Mutating a nanobody against a multiubiquitin domain-containing protein

The nanobody covered a patch of strands and adjoining loops on a multiubiquitin domain-containing protein from Burkholderiales, a surface mixing hydrophobic and charged side chains. All structures and binding effects here were computed estimates that would need confirming by experiment.

Target sequence: MSTQQPSQGAAEHRPPPHPHPVQYEIFVNGKPRKYHHEQISYEDVVRLAFPEGPFDILYTVAFANLHGHDGTLAPGQSTAVHNGMEFRVRKTNRS

Starting nanobody: QVQLVESGGALVQPGGSLRLSCAASGFTVSNNLMRWYRQAPGKEREWVAGMNAGGDLTSYEDSVKGRFTISRDDARNTVYLQMNSLKPEDTAVYYCNVFLERSYWGQGTQVTVSS

This is the structural model for those sequences.
């Protein structure tokens, strides 16, 4: 069923009123993080979990929300950010 | 081993109140996202309430807002669901949930709201 909420057109010609800071509190491997975007990628989450890398290996990234809708991210994927969102990031074995 | 044990489910009349408990072992509730779900007969399990790891952010499914309250007691390693103004549509098995490397579930406790 395609009860898609039609995407709002990007052609809104009015400027926004005052800027509204987008600020979320998320948790990455149990540590609170502030995040300022409405979307977060696999790559963003890995950098938050392991700021010094390595970045040439595969990680597992799982997420959960206060309201459910749990999932995973693969490289190149993104998900919407919600306050209280929890990410679990783990290195995979390489051989 | 991770274990969640729900209790406090009962038969109550509409308008009544119940407090459910979820005793946790094998992890610390204060460090983890904790959630309550419920499952009515013939329906899918649905989310009811959640509390973030910090304990400072809670969220509720629309039909229970203002009636249900999630809370926790860190010293007892226990999560609660206070349910007020109960309605027949709240009848379900209620499950506690924690997200660690995956979701873990308790056995559930039956809440029945009937006149």

Residues were numbered sequentially along each chain, not by an antibody scheme. At the start, the binder's L33, R35, W47, L57 and S59 surrounded the target's loop residue L66. Binder F99 lay across the target's A62, F63, A64, E86 and R88, while CDR2 reached target F27.

Benchmarked against the starting design, the CDR2 mutant L57M with S59D ranked about equally for predicted binding. Methionine kept leucine's contact with target N83 and exchanged L66 for G84, while aspartate touched target L66 as serine had. The trade apparently offered little, and neither mutation was kept.

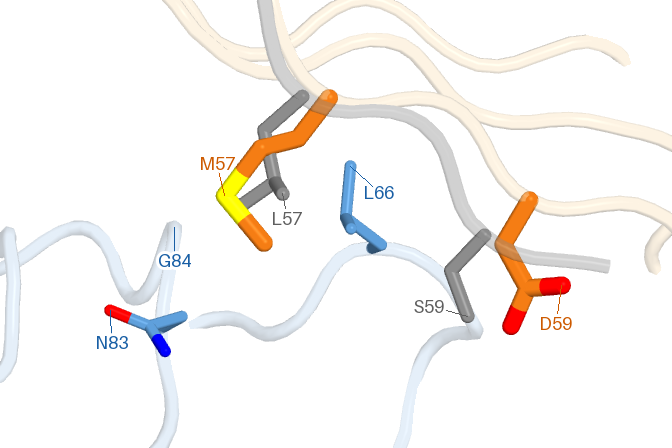
L57M and S59D near target L66, N83 and G84, with old side chains gray, new ones orange and target residues blue. In every panel, a dashed line is a polar contact in that particular model; the text counts only contacts that most of the models share.

After M34I in CDR1 and L57I in CDR2, the binder showed a predicted gain in affinity. Position 34 had no steady target contact before or after. The branched isoleucine at 57 stayed against target N83 but left L66 for E25. Either a better fit there or an indirect effect of I34 could have been responsible. Both mutations entered the working design.

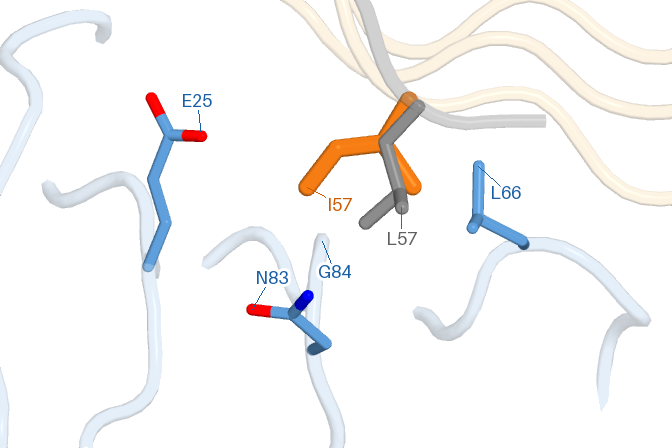
L57I beside target E25, L66, N83 and G84.

For E101F in CDR3, the computed binding outcome against the working design was positive. Glutamate had only grazed target A62 and R90, whereas phenylalanine rested against R88, V89 and R90. An aromatic ring can cover both nonpolar groups and the flat faces of arginines, which probably outweighed binder F99 losing target E86. F101 was carried forward.

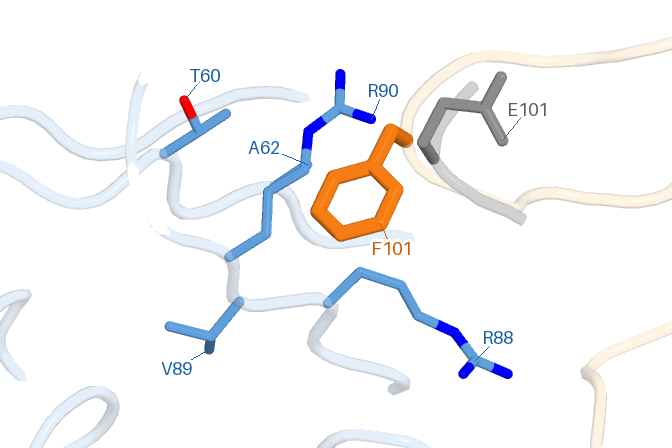
E101F with target T60, A62, R88, V89 and R90.

Compared with the updated working design, G54T in CDR2 ranked lower for predicted binding. Threonine leaned on target F27, which glycine had hardly reached, but binder I57 lost target E25 and binder S103 lost its hydrogen bond to target D70. The loop may have needed glycine's backbone freedom more than another contact, and G54 stayed.

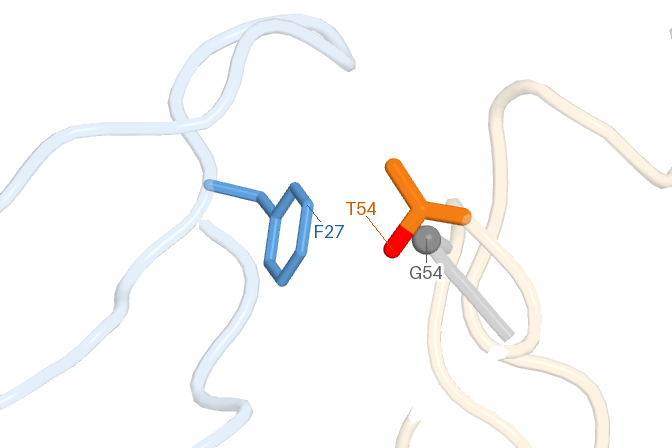
G54T next to target F27.

With L33F in CDR1 and I57F in CDR2, the binder showed a large loss in predicted affinity. Leucine 33 had fitted against target A64, N65, L66 and E86; phenylalanine retained only E86 and picked up F27. F57 added target F27 to its E25 contact, while binder A53 lost F27 and binder D56 moved away from E25. The rings may have crowded the site, though their effects could not be separated. Both were dropped.

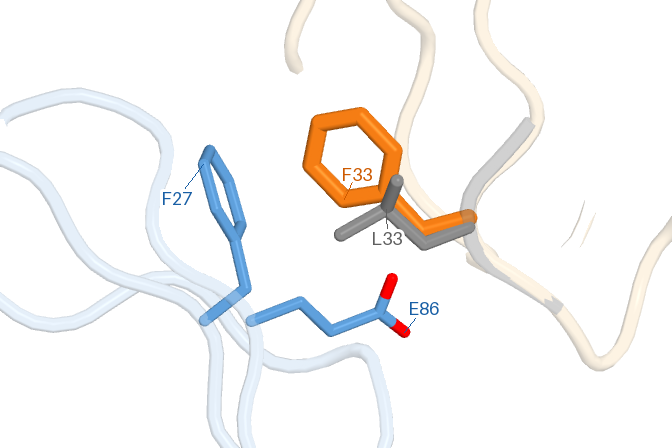
L33F with target F27 and E86, the old binder laid onto the new pose.

The computed outcome for R35Y in CDR1 was strongly negative for binding. Arginine had hydrogen-bonded to the backbone of target N65, lain against L66 and formed a salt bridge with D70. The tyrosine mutant could not be placed on the target with confidence, so its contacts were unknown. Tyrosine lacks the charge and flexible reach that probably made arginine an anchor, and R35 remained.

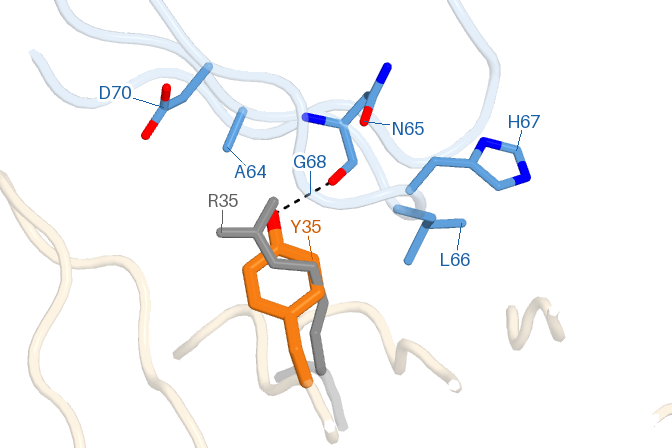
R35Y beside target A64 through G68 and D70.

Set against the working design, G54A in CDR2 with F101L in CDR3 ranked far lower for predicted binding. Alanine pressed on target F27 and, as with threonine, binder I57 lost target E25. Leucine held target R88 and R90 but gave up V89. A less accommodating CDR2 and thinner coverage by CDR3 could both have contributed. Neither mutation was retained.

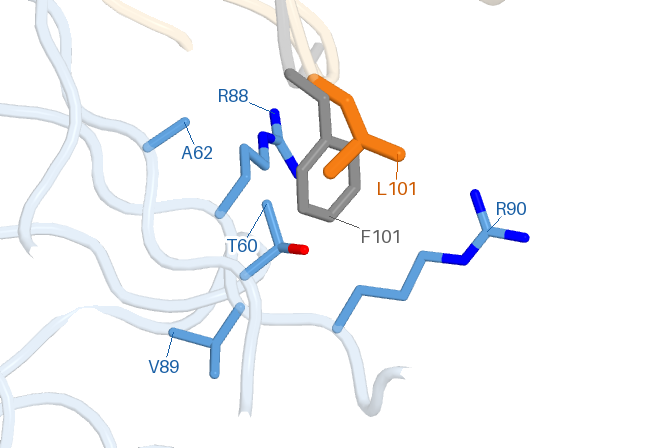
F101L with target T60, A62, R88, V89 and R90.

After L33F in CDR1 and G50S in CDR2, modelled affinity fell sharply. This time F33 kept all of leucine's partners and added a backbone hydrogen bond to target E86. Serine, where glycine had merely brushed target L66, touched that residue and hydrogen-bonded to its backbone. However, binder R35 lost its packing against L66, and binder A53 lost target F27. Extra bulk around L66 may have displaced more useful contacts, and the pair was discarded.

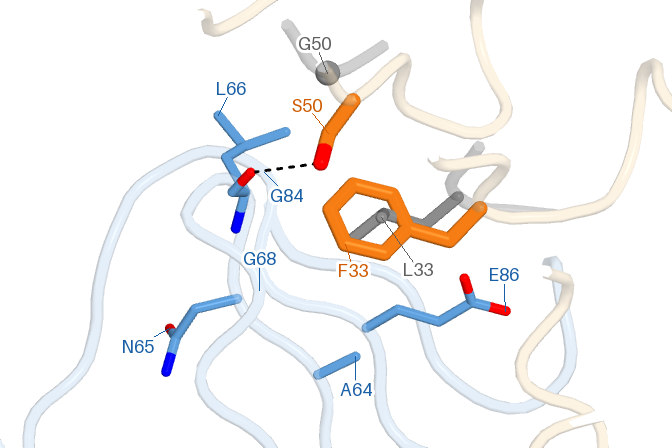
L33F and G50S among target A64, N65, L66, G68, G84 and E86.

For F101D in CDR3, the computed binding outcome was negative. Aspartate gave up target R88, V89 and R90 and scarcely reached A62, while binder F99 traded target D70 for E86. An acid might seem a natural partner for arginines, but neither this one nor the original glutamate formed a salt bridge. Covering the patch appeared to matter more than matching its charge, so F101 stayed.

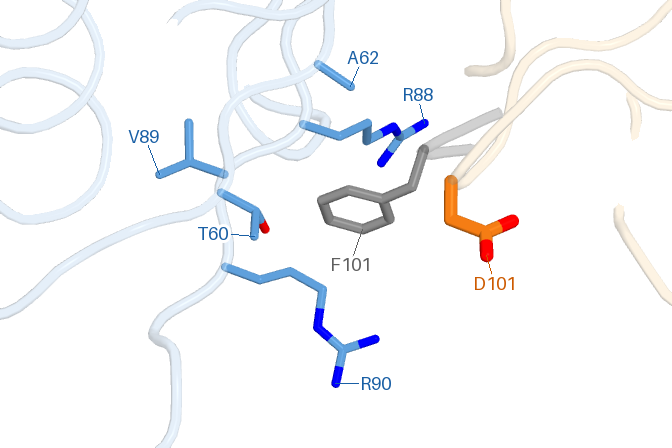
F101D with target T60, A62, R88, V89 and R90.

Benchmarked against the working design, D56F in CDR2 ranked about level for predicted binding. Aspartate had sat close to the like-charged target E25. Phenylalanine removed that pairing and lay against E25 and F27. The contacts did not explain why this brought no gain, and D56 was left in place.

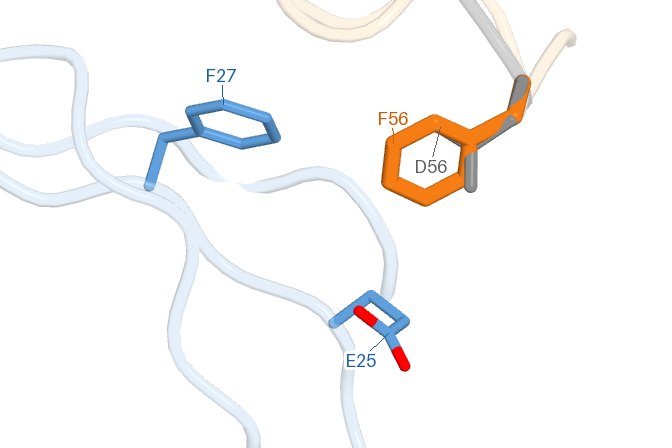
D56F near target E25 and F27.

After N31T in CDR1, predicted affinity was roughly at parity with the working design. Both residues hydrogen-bonded to target R88 through their own backbone, which probably made the side chain unimportant. The mutation was not adopted.

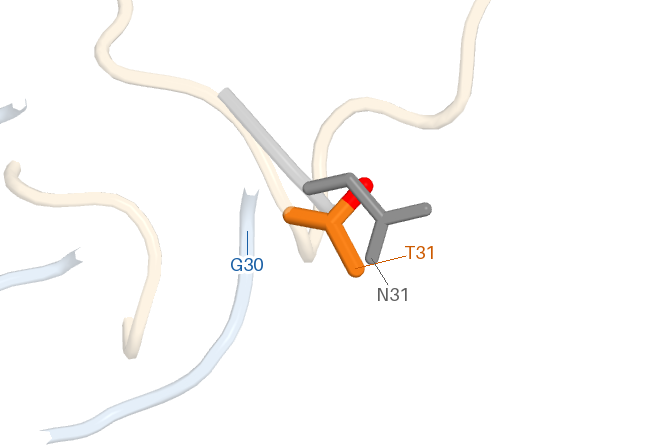
N31T near target G30.

The computed outcome for L33R in CDR1 was heavily negative for binding. Arginine left leucine's site against target A64, N65, L66 and E86 for F27, and the pose shifted. New hydrogen bonds joined binder Y37 to the backbone of target L66, and the backbone of binder F99 to target R88. But binder N31 lost its bond to R88, and binder R35 lost both its L66 packing and its salt bridge to target D70. A long, charged side chain seemed ill suited to this snug position, and L33 was kept.

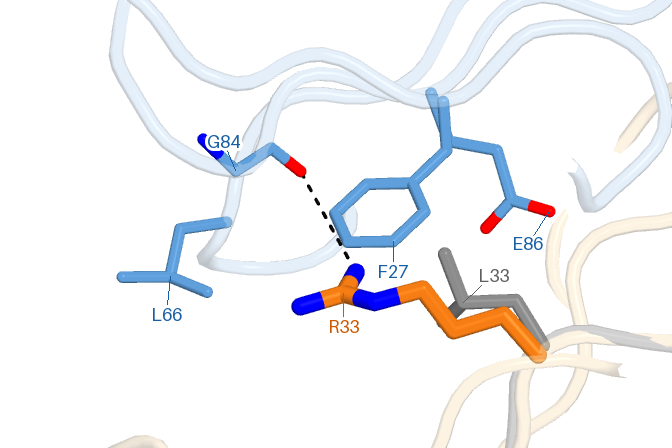
L33R with target F27, L66, G84 and E86, the old binder laid onto the new pose.

Measured against the working design in the models, N52Y in CDR2 ranked about equally for predicted binding. Asparagine had only skimmed target E25, F27, L66 and G84; tyrosine settled on F27 in a shifted pose. Binder L33 exchanged target A64 and N65 for F27, binder R35 and Y37 gained hydrogen bonds to the backbone of target G84 and L66 respectively, and binder N31 lost its bond to target R88. Gains and losses seemingly balanced, and the working design stood.

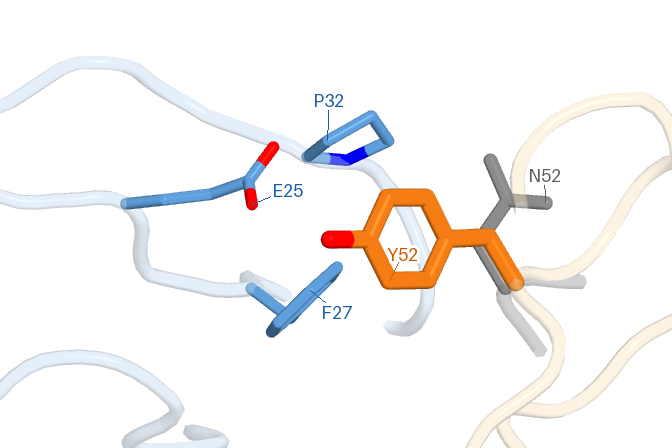
N52Y with target E25, F27 and P32, the old binder laid onto the new pose.

With R35V in CDR1 and G50S in CDR2, the binder suffered a large loss in predicted affinity. No reliable pose emerged. Valine could not be expected to replace arginine's links to target N65 and D70, consistent with the tyrosine result, but serine's share of the effect beside target L66 was unresolved. Both were rejected.

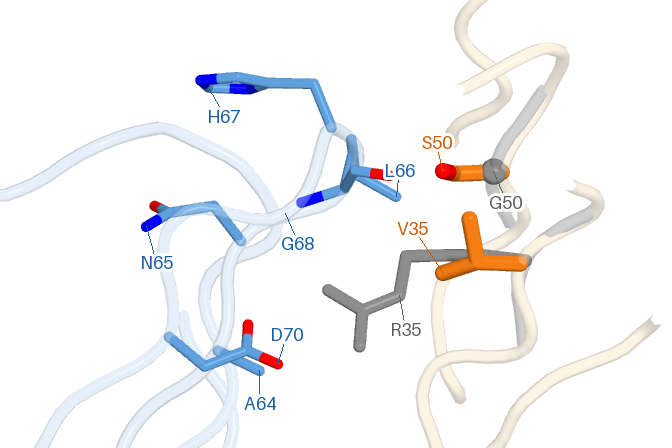
R35V and G50S beside target A64 through G68 and D70, the mutant laid onto the earlier design's pose.

For N52K in CDR2, the computed binding outcome was strongly negative. Lysine made firmer contact than asparagine with target F27, L66 and G84, but formed no salt bridge with E25. Binder A53 lost target F27, and binder D56 and I57 drew away from E25. Since tyrosine had been tolerated, size alone was an unlikely cause; an unpaired charge among nonpolar groups may have been the cost. Lysine was not kept.

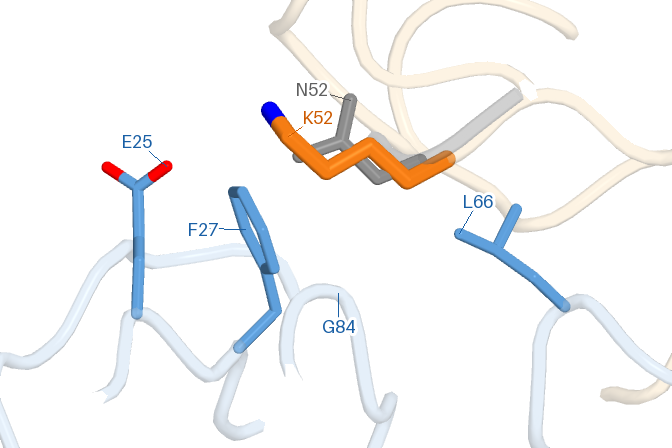
N52K among target E25, F27, L66 and G84.

Benchmarked against the working design, N52S in CDR2 ranked higher for predicted binding. Serine turned asparagine's glancing contacts with target F27 and G84 into steady ones, and binder I57 also reached G84. A small, neutral side chain probably let the loop sit closer without the rearrangement seen with tyrosine. S52 joined the working design.

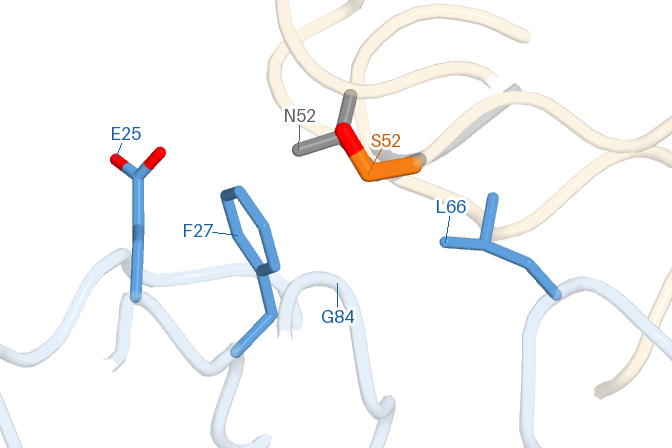
N52S among target E25, F27, L66 and G84.

The best design overall carried M34I, N52S, L57I and E101F. It ranked far above the start for predicted binding, with a confidently modelled interface.

Final nanobody: QVQLVESGGALVQPGGSLRLSCAASGFTVSNNLIRWYRQAPGKEREWVAGMSAGGDITSYEDSVKGRFTISRDDARNTVYLQMNSLKPEDTAVYYCNVFLFRSYWGQGTQVTVSS

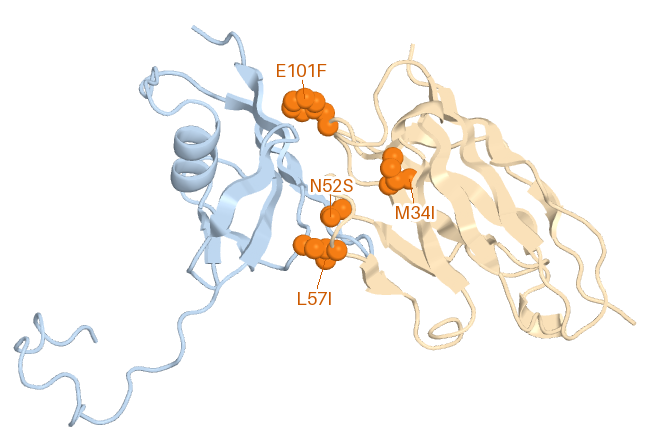
The final complex, with the target pale blue, the binder pale orange and side chains that differ from the start as orange spheres.

For this target, the predictions favored a grip on the loop around L66, with arginine at binder position 35 reaching target N65 and D70 and leucine at 33 fitting alongside. On the target's strands, they favored phenylalanine at 101, covering T60 and R88 through R90. Binder N32, W47, F99 and S103 also carried the interface, though none was mutated. Near target F27 and G84, the preference was for small serine at 52, glycine at 54 and isoleucine at 57, the last supported only together with I34. The mutations tried at 31, 56 and 59 offered no clear gain. The predictions argued against replacing R35, placing a positive charge at 33 or 52, or using an acid at 101 and, less certainly, against added bulk at 33 or 50.